# Variants of a minibinder against a bacterial DinB-like protein

The target is a DinB-like domain-containing protein from Bacteria.

Target sequence: MRDKLEYIINDLTESFDGKPWYGDSVMKKLRTVNWKSVNEKVYGNKTTAVLLQHIINWRIFVIKKLQGDEVYDIIIDELNDWTPRIINNEREWEQMLQEISNTQSKILEQLGSFDDDLLDKLVPGKKYTFGPILRSVSQHDIYHLGQIAMLNTNAKT

Starting minibinder sequence: SNDSEDKEDELQEIVVAWLKQLVDQFKDTDNIAYKQFAANGMYRQSFKLKKNKKAIAMVEDILEKTKDEDLKKSIEKVLKVLKQ

Co-folded model of the target and the binder:
Amino acid sequence: MRDKLEYIINDLTESFDGKPWYGDSVMKKLRTVNWKSVNEKVYGNKTTAVLLQHIINWRIFVIKKLQGDEVYDIIIDELNDWTPRIINNEREWEQMLQEISNTQSKILEQLGSFDDDLLDKLVPGKKYTFGPILRSVSQHDIYHLGQIAMLNTNAKT
Amino acid sequence: SNDSEDKEDELQEIVVAWLKQLVDQFKDTDNIAYKQFAANGMYRQSFKLKKNKKAIAMVEDILEKTKDEDLKKSIEKVLKVLKQ
């Protein structure tokens, strides 16, 4: 049975490069971004580049845990949660867009090999299961996409 | 101890950290629209944080400090979910 897992897969796909009900997908928004603006602050000391790297970091967490890595972890508020990132040219920005696209392709490939019983399996090295964390990641992405979108539209309020 | 409470505590630490990012965004701006966007994000995360004391404390703090009536209503909506 894959109905619950397919719902999560569809949500991840729609939000990343599909046609979500709430507006533009992650990739549609990111492709309109002027790379010269991505080192500008969105809030506090967080830039567009740092926020996107933070999204990538948590996607890598999911990838490694789906691979069975019991040791890998993100230490909240430390370097592998919030990683400094500066984009110096258009090529580096295009590479960053490719990095997040690669995480999406890898997650979908991995999830394609599981059934709904994945959602009740323990995350390796953790006391919680995959269901709640997989559902929470898509909301985390949507929030940061909204922050990036507000910056790049030069919010005129 | 209980197995399900341990499971929720560990996962909730991740989601609480993500809620804190939204609270920090809310506090870092004077722009009402950006504050409202952050409050909407808090609402979405709140369903995973019911009865979480850290989450309740953070949201109560910004409610106390918020004067805009529409923002207060949005924050109260978040708090209502957290206290379920």
């Amino acid at each position: 049975m894959r109905d619950k897992l397919e719902y999560i897969i569809n949500d991840l796909t729609e939000s990343f490069d599909g046609k979500p009900w709430y507006g533009d997908s992650v990739m549609k928004k990111l492709r309109t971004v002027n790379w010269k603006s991505v080192n500008e602050k969105v809030y506090g000391n967080k830039t567009t580049a740092v926020l996107l790297q933070h999204i990538i970091n948590w996607r890598i967490f999911v990838i490694k845990k789906l691979q069975g890595d019991e040791v890998y972890d993100i230490i909240i508020d430390e370097l592998n949660d919030w990683t400094p990132r500066i984009i110096n040219n258009e090529r580096e920005w295009e590479q960053m867009l490719q990095e997040i696209s690669n995480t999406q392709s890898k997650i979908l490939e991995q999830l394609g090999s599981f059934d709904d019983d994945l959602l009740d399996k323990l995350v390796p090295g953790k006391k919680y299961t995959f269901g709640p964390i997989l559902r929470s990641v898509s909301q985390h992405d949507i929030y940061h996409l909204g922050q990036i979108a507000m910056l790049n539209t030069n919010a005129k309020t | 101890s209980n197995d399900s409470e341990d499971k929720e505590d560990e996962l909730q630490e991740i989601v609480v950290a993500w809620l804190k990012q939204l609270v920090d965004q809310f506090k870092d701006t004077d722009n009402i629209a950006y504050k409202q966007f952050a409050a909407n994000g808090m609402y979405r995360q709140s369903f995973k944080l019911k009865k979480n004391k850290k989450a309740i404390a953070m949201v109560e703090d910004i409610l106390e400090k918020t004067k805009d009536e529409d923002l207060k209503k949005s924050i109260e909506k978040v708090l209502k979910v957290l206290k379920q």

All structures and binding effects here come from computation rather than experiment.

## L22M

The first mutant replaces L22 on helix 2 of the starting binder, whose contacts are unknown because it cannot be placed reliably on the target. The result is a large predicted gain, and the mutant becomes the current lead. The binder now has a defined pose, with M22 against target Y143. The longer, more flexible methionine may reach this aromatic ring more easily than branched leucine.

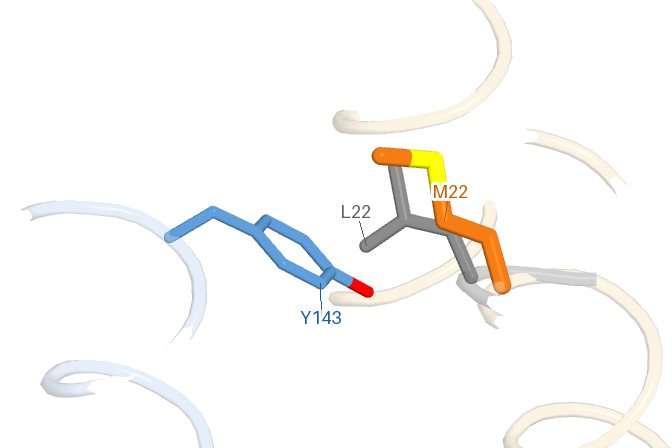
L22M beside target Y143, with the old side chain in gray, the new one in orange and the target residue in blue. Dashes in these pictures mark polar contacts in a single prediction; a bond that most other predictions lack is treated as absent in the text.

## E10R/A38I

Binder E10, on helix 2, lies against target K127 and Y128 and hydrogen-bonds to the K127 backbone, while binder A38, on helix 3, grazes target Y143. Computed binding goes down sharply with the two edits, and no reliable pose remains. Arginine may be repelled by the target lysine, or isoleucine may crowd Y143; the effects cannot be separated.

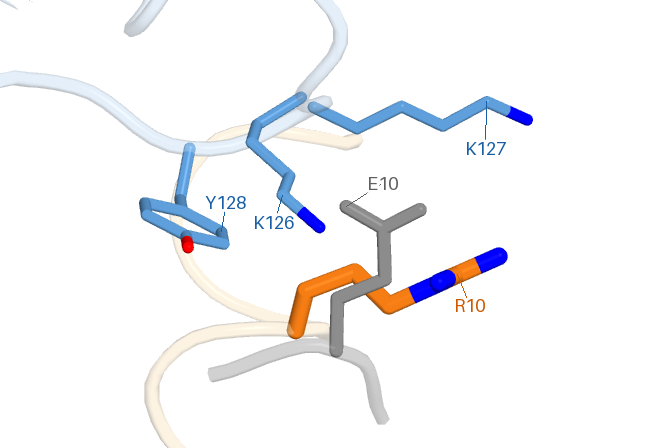
E10R with target K126, K127 and Y128.

## L11V

This edit shortens binder L11, a helix 2 residue resting on target Y128 and P132. Predicted affinity is much lower than for the current lead. Valine keeps Y128 but no longer reaches P132, and the distant binder D28 loses target Y43 and G44. Leucine's length probably helps seat the whole helix.

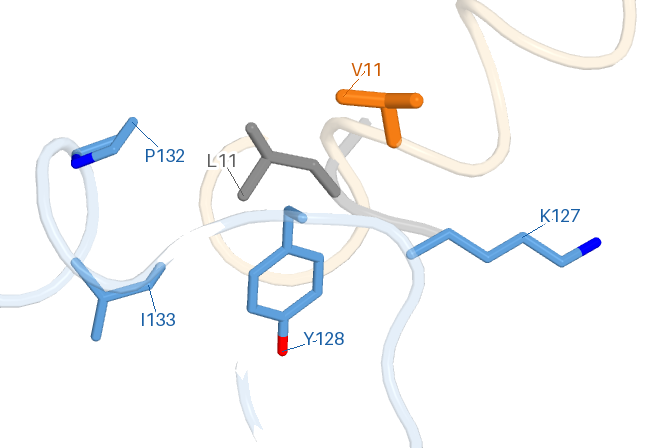
L11V with target K127, Y128, P132 and I133.

## A33M

On binder helix 3, A33 makes only marginal contact with target M150. The methionine mutant underperforms in silico. Its longer side chain engages M150 no better, binder Y34 loses a hydrogen bond to the M150 backbone, and binder W18 changes packing partners. The added bulk seems to disturb the fit without contributing to it.

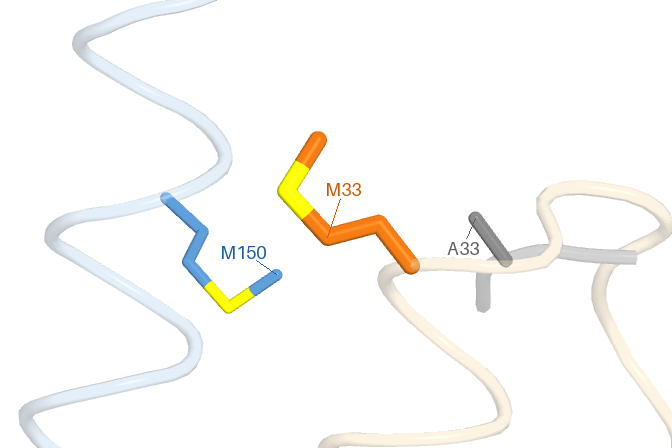
A33M with target M150.

## D24L

Leucine replaces binder D24, which brushes target Y43 from helix 2. The edit is predicted to be deleterious. L24 does pack against Y43, but binder A17 loses target I76, and binder W18 moves from target Q139 and Y143 to W58 and S136. The new hydrophobic contact apparently does not repay the lost charge or the rearrangement.

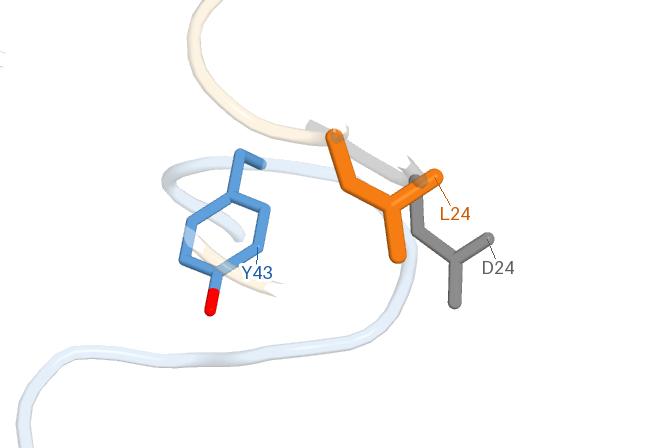
D24L with target Y43.

## D6Y

Binder D6, on helix 1, has no persistent contact with the target. With tyrosine here, predicted affinity is higher, and L22M/D6Y becomes the current lead. Y6 lies against target P132, binder E5 gains a salt bridge to target R135, and binder E8 meets target K127. Aromatic rings pack well on proline, and this pairing plausibly draws helix 1 into the interface.

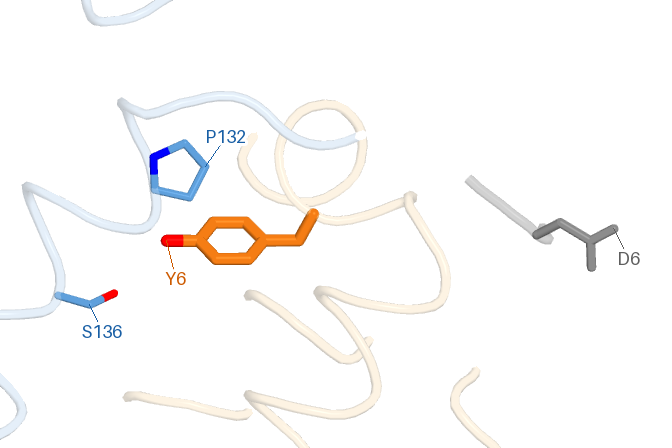
D6Y with target P132 and S136, the old binder superposed on the new pose.

## Q21E/Q25D

Both edits put acids on binder helix 2. Q21 contacts target W82 and hydrogen-bonds to H144; Q25 contacts target Y43 and L151 and hydrogen-bonds to Y143 and Q147. Together they give a predicted loss.

E21 hydrogen-bonds to target H54, H140 and H144 but sits near the like-charged target D81. D25 forms a salt bridge with target K46 and gives up L151. The pose shifts, and binder E5 and Y6 lose their respective links to target R135 and P132, costs that may outweigh the new polar contacts.

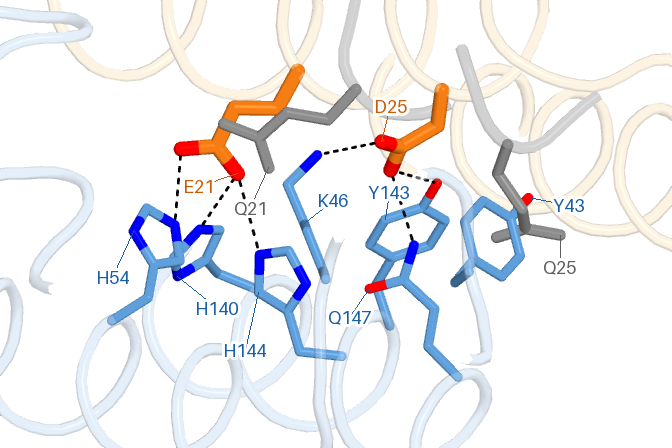
Q21E/Q25D with target Y43, K46, H54, H140, Y143, H144 and Q147.

## Q25D

Here binder Q25, which sits among target Y43, Y143, Q147 and L151, is changed alone. Computed binding goes down. Aspartate keeps the hydrogen bonds and pairs with target K46, but L151 is out of reach and binder Y6 leaves target P132. Glutamine's extra length appears to be worth more than the salt bridge.

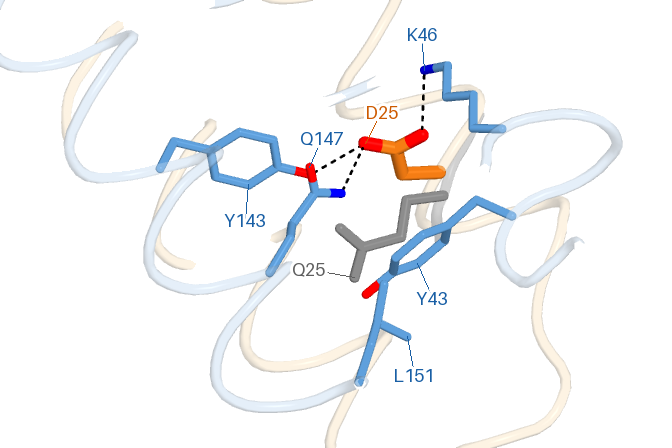
Q25D with target Y43, K46, Y143, Q147 and L151.

## D9P/Q25D

The same edit of binder Q25 is paired with proline at D9, a helix 2 residue with no lasting target contact. This mutant underperforms the current lead in silico. P9 also stays clear of the target, D25 again trades target L151 for K46, and binder D28 loses its salt bridge to target K41. Q25D alone could account for the outcome.

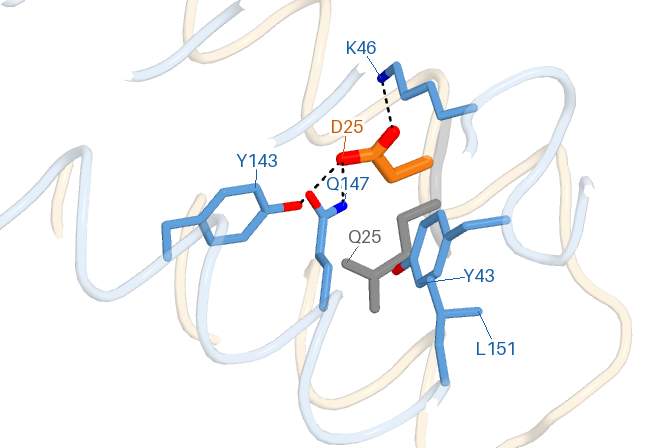
Q25D in the D9P/Q25D mutant, with target Y43, K46, Y143, Q147 and L151.

## Y34E

Binder Y34, on helix 3, covers target M150 and L151 and hydrogen-bonds to the M150 backbone. Glutamate brings a large predicted loss. Only the packing against M150 survives. A carboxylate is probably a poor match for this hydrophobic patch, and it cannot donate a hydrogen bond as the tyrosine hydroxyl can.

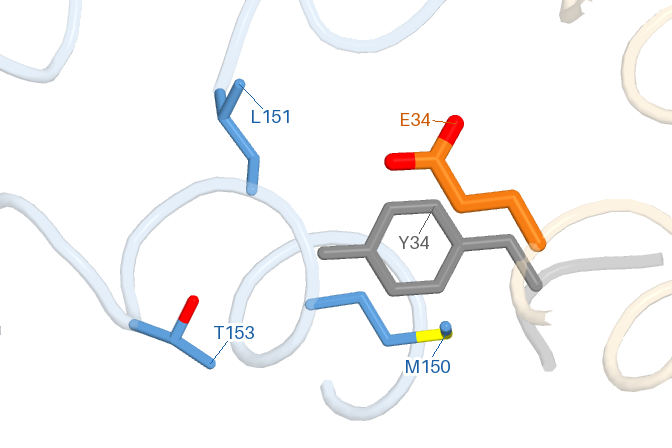
Y34E with target M150, L151 and T153.

## D9P/Q21E

This mutant combines edits at binder D9, which has no regular target partner, and Q21, which touches target W82 and H144. It is predicted to be neutral and is not carried forward. P9 adds no contact and E21 preserves those of glutamine, though binder E5 loses its salt bridge. Glutamate thus seems tolerated, suggesting that Q25D was the main liability in Q21E/Q25D.

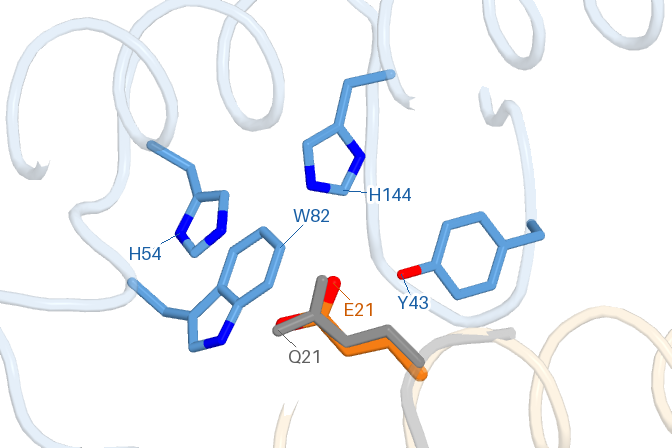
Q21E in the D9P/Q21E mutant, with target Y43, H54, W82 and H144.

## D24N

Binder D24, in glancing contact with target Y43, is exchanged for its uncharged amide counterpart. Predicted affinity is far lower, and the binder can no longer be placed with confidence. Both asparagine and leucine remove the negative charge, so that charge may matter, although the contacts do not explain an effect this large.

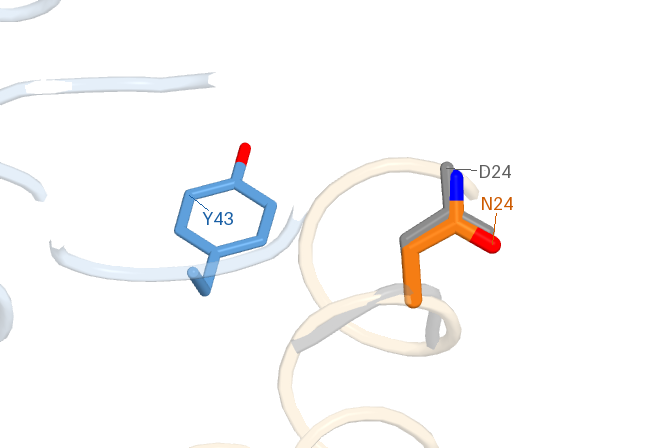
D24N with target Y43, the mutant superposed on the earlier design's pose.

## Q21M

Methionine takes the place of binder Q21, which lies on target W82 and hydrogen-bonds to H144. Computed binding drops steeply. M21 packs broadly, against target H54, W82, H140, Y143 and H144, but makes no hydrogen bond. The histidine cluster likely needs a polar partner, for which nonpolar contact is no substitute.

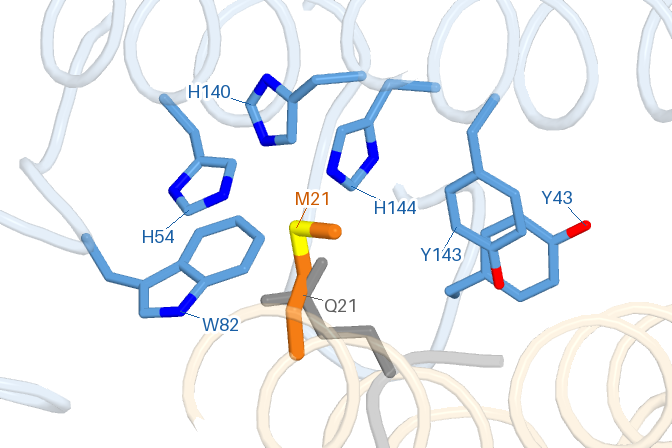
Q21M with target Y43, H54, W82, H140, Y143 and H144.

## E10W/L11Y

Aromatic residues replace binder E10 and L11 on helix 2, where both touch target Y128 and L11 also touches target P132. The pair is predicted to be strongly deleterious. Those contacts persist, and Y11 adds target I133 and a hydrogen bond to S136. However, binder I14 loses target W58, and binder D28 loses target K41 and Y43. One or both rings may lever the helix out of position.

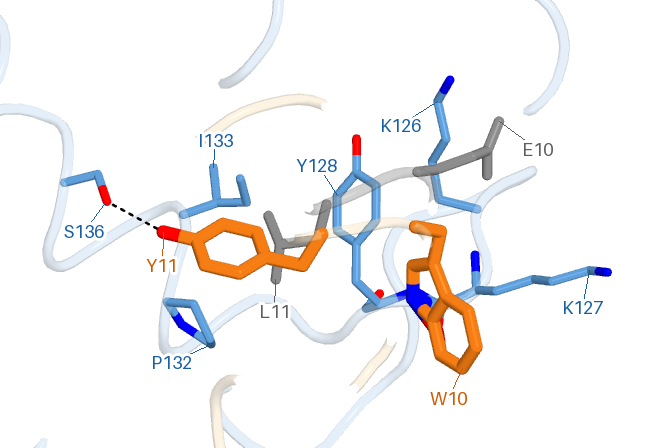
E10W/L11Y with target K126, K127, Y128, P132, I133 and S136.

## E5S/R44F

Binder E5, on helix 1, contacts target P132 and forms a salt bridge with target R135; binder R44, on helix 3, only skims target Y143. Predicted affinity is lower for the double mutant. Neither new side chain engages the target consistently. Losing the salt bridge is a plausible cause, but R44F may contribute.

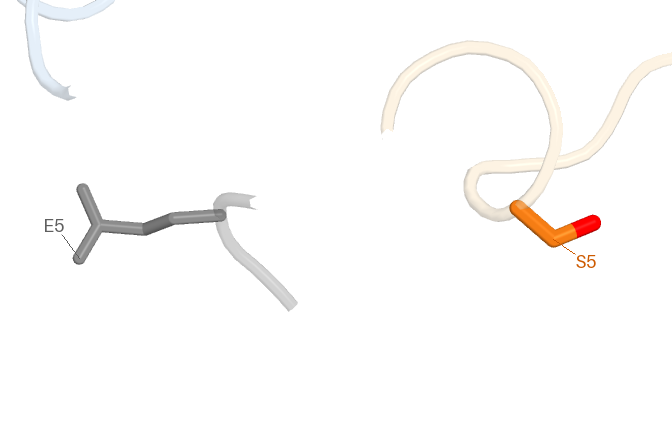
E5S, with the old binder superposed on the new pose and no target residue near enough to draw.

## Q21Y

Tyrosine is substituted for binder Q21, the neighbor of target W82 and H144. The mutant underperforms by a wide margin in silico, and its pose is too uncertain to assign contacts. Despite its hydroxyl, the rigid ring is probably too large for a site that accommodates glutamine or glutamate.

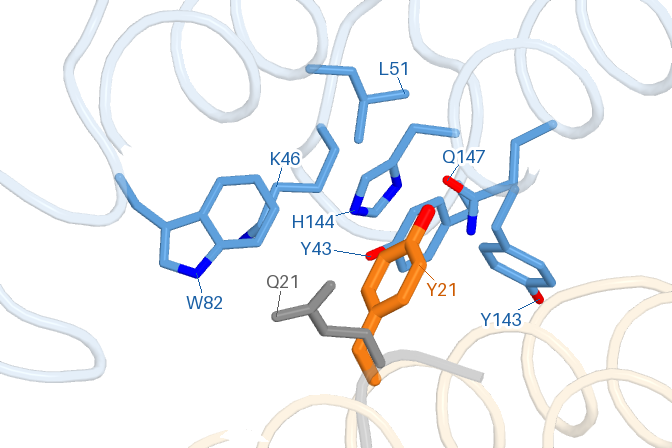
Q21Y superposed on the earlier design's pose, with target residues including Y43, W82, Y143 and H144.

## E8D/V15L

Binder E8, in the loop before helix 2, rests on target K127 and Y128, while binder V15, within that helix, has no stable target contact. Computed binding goes up, and both edits join the current lead. D8 retains the loop contacts, and L15 just reaches target S136. Binder Y6 gains a hydrogen bond to target R135, and binder W18 gains target W58 and S136 while losing Q139. A subtle reseating may be responsible, though W18 moves similarly in some lower-ranked mutants and neither edit is tested alone.

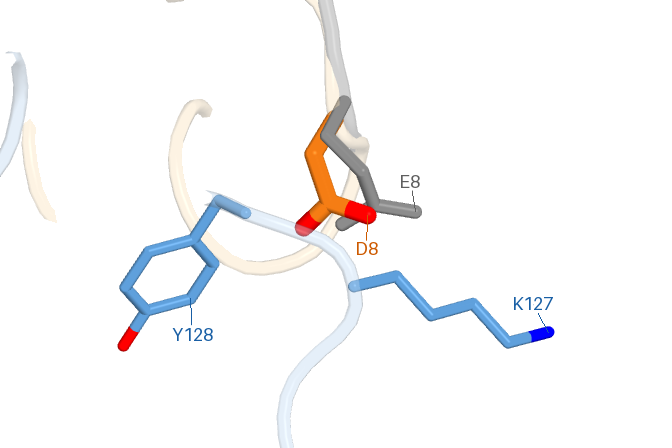
E8D with target K127 and Y128.

## K48F

Binder K48, on helix 3, hydrogen-bonds to target S136. Phenylalanine leaves predicted affinity essentially unchanged, so the current lead keeps lysine. F48 lies against target S136 and Q139, while binder Q21 loses a hydrogen bond to target H140. The added packing seems to roughly balance the lost polar contacts.

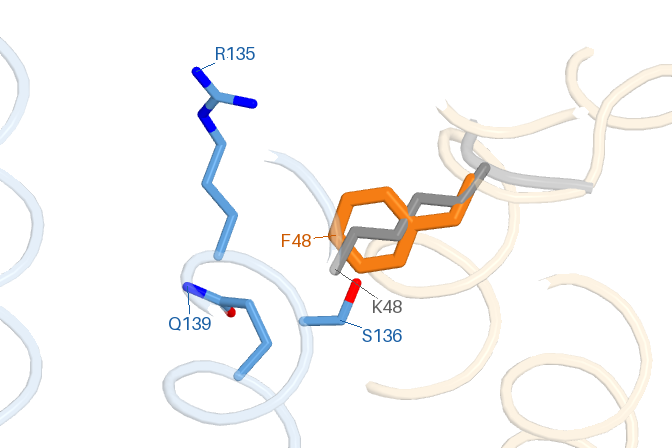
K48F with target R135, S136 and Q139.

## D6Y/E8D/V15L/L22M

The best design overall carries these four edits. Its predicted affinity is far higher than that of the start, and its interface is modelled with confidence.

Final sequence: SNDSEYKDDELQEILVAWLKQMVDQFKDTDNIAYKQFAANGMYRQSFKLKKNKKAIAMVEDILEKTKDEDLKKSIEKVLKVLKQ

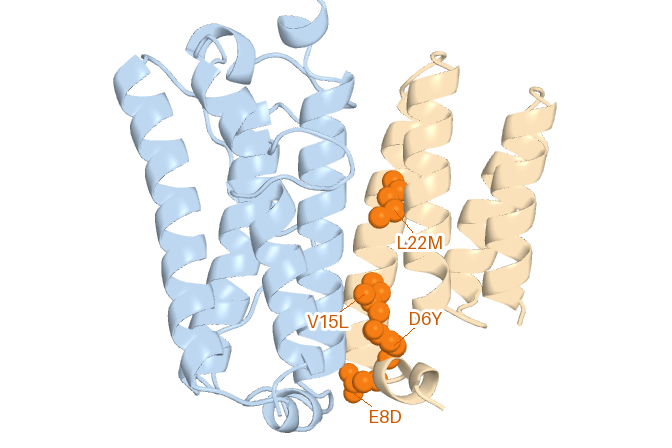
The final complex, with the target in pale blue, the binder in pale orange and the side chains that differ from the start as orange spheres.

The predictions favor an interface carried by binder helix 2. Its hydrophobic residues meet the target's nonpolar surfaces: L11 on target Y128 and P132, I14 and W18 on target W58, and M22, the source of the large gain, on target Y143. Its polar residues need suitable length and chemistry. Position 21 favors glutamine, or apparently glutamate, facing target H54, H140 and H144. Position 25 favors glutamine, which hydrogen-bonds to target Y143 and Q147 while reaching L151. Aspartate is preferred at 24, and binder D28 pairs with target K41.

On the flanks, the models favor tyrosine at binder position 6 against target P132, with binder E5 beside target R135. They also favor tyrosine at 34, which shares the patch around target M150 with binder F37. Binder position 48 accepts either lysine or phenylalanine.

The predictions disfavor shortening binder residues 11 or 25, neutralizing 24, placing methionine or tyrosine at 21, enlarging 33 to methionine, and putting an acid at 34. Extra local packing or a new salt bridge tends not to help when it costs established contacts elsewhere along the binder.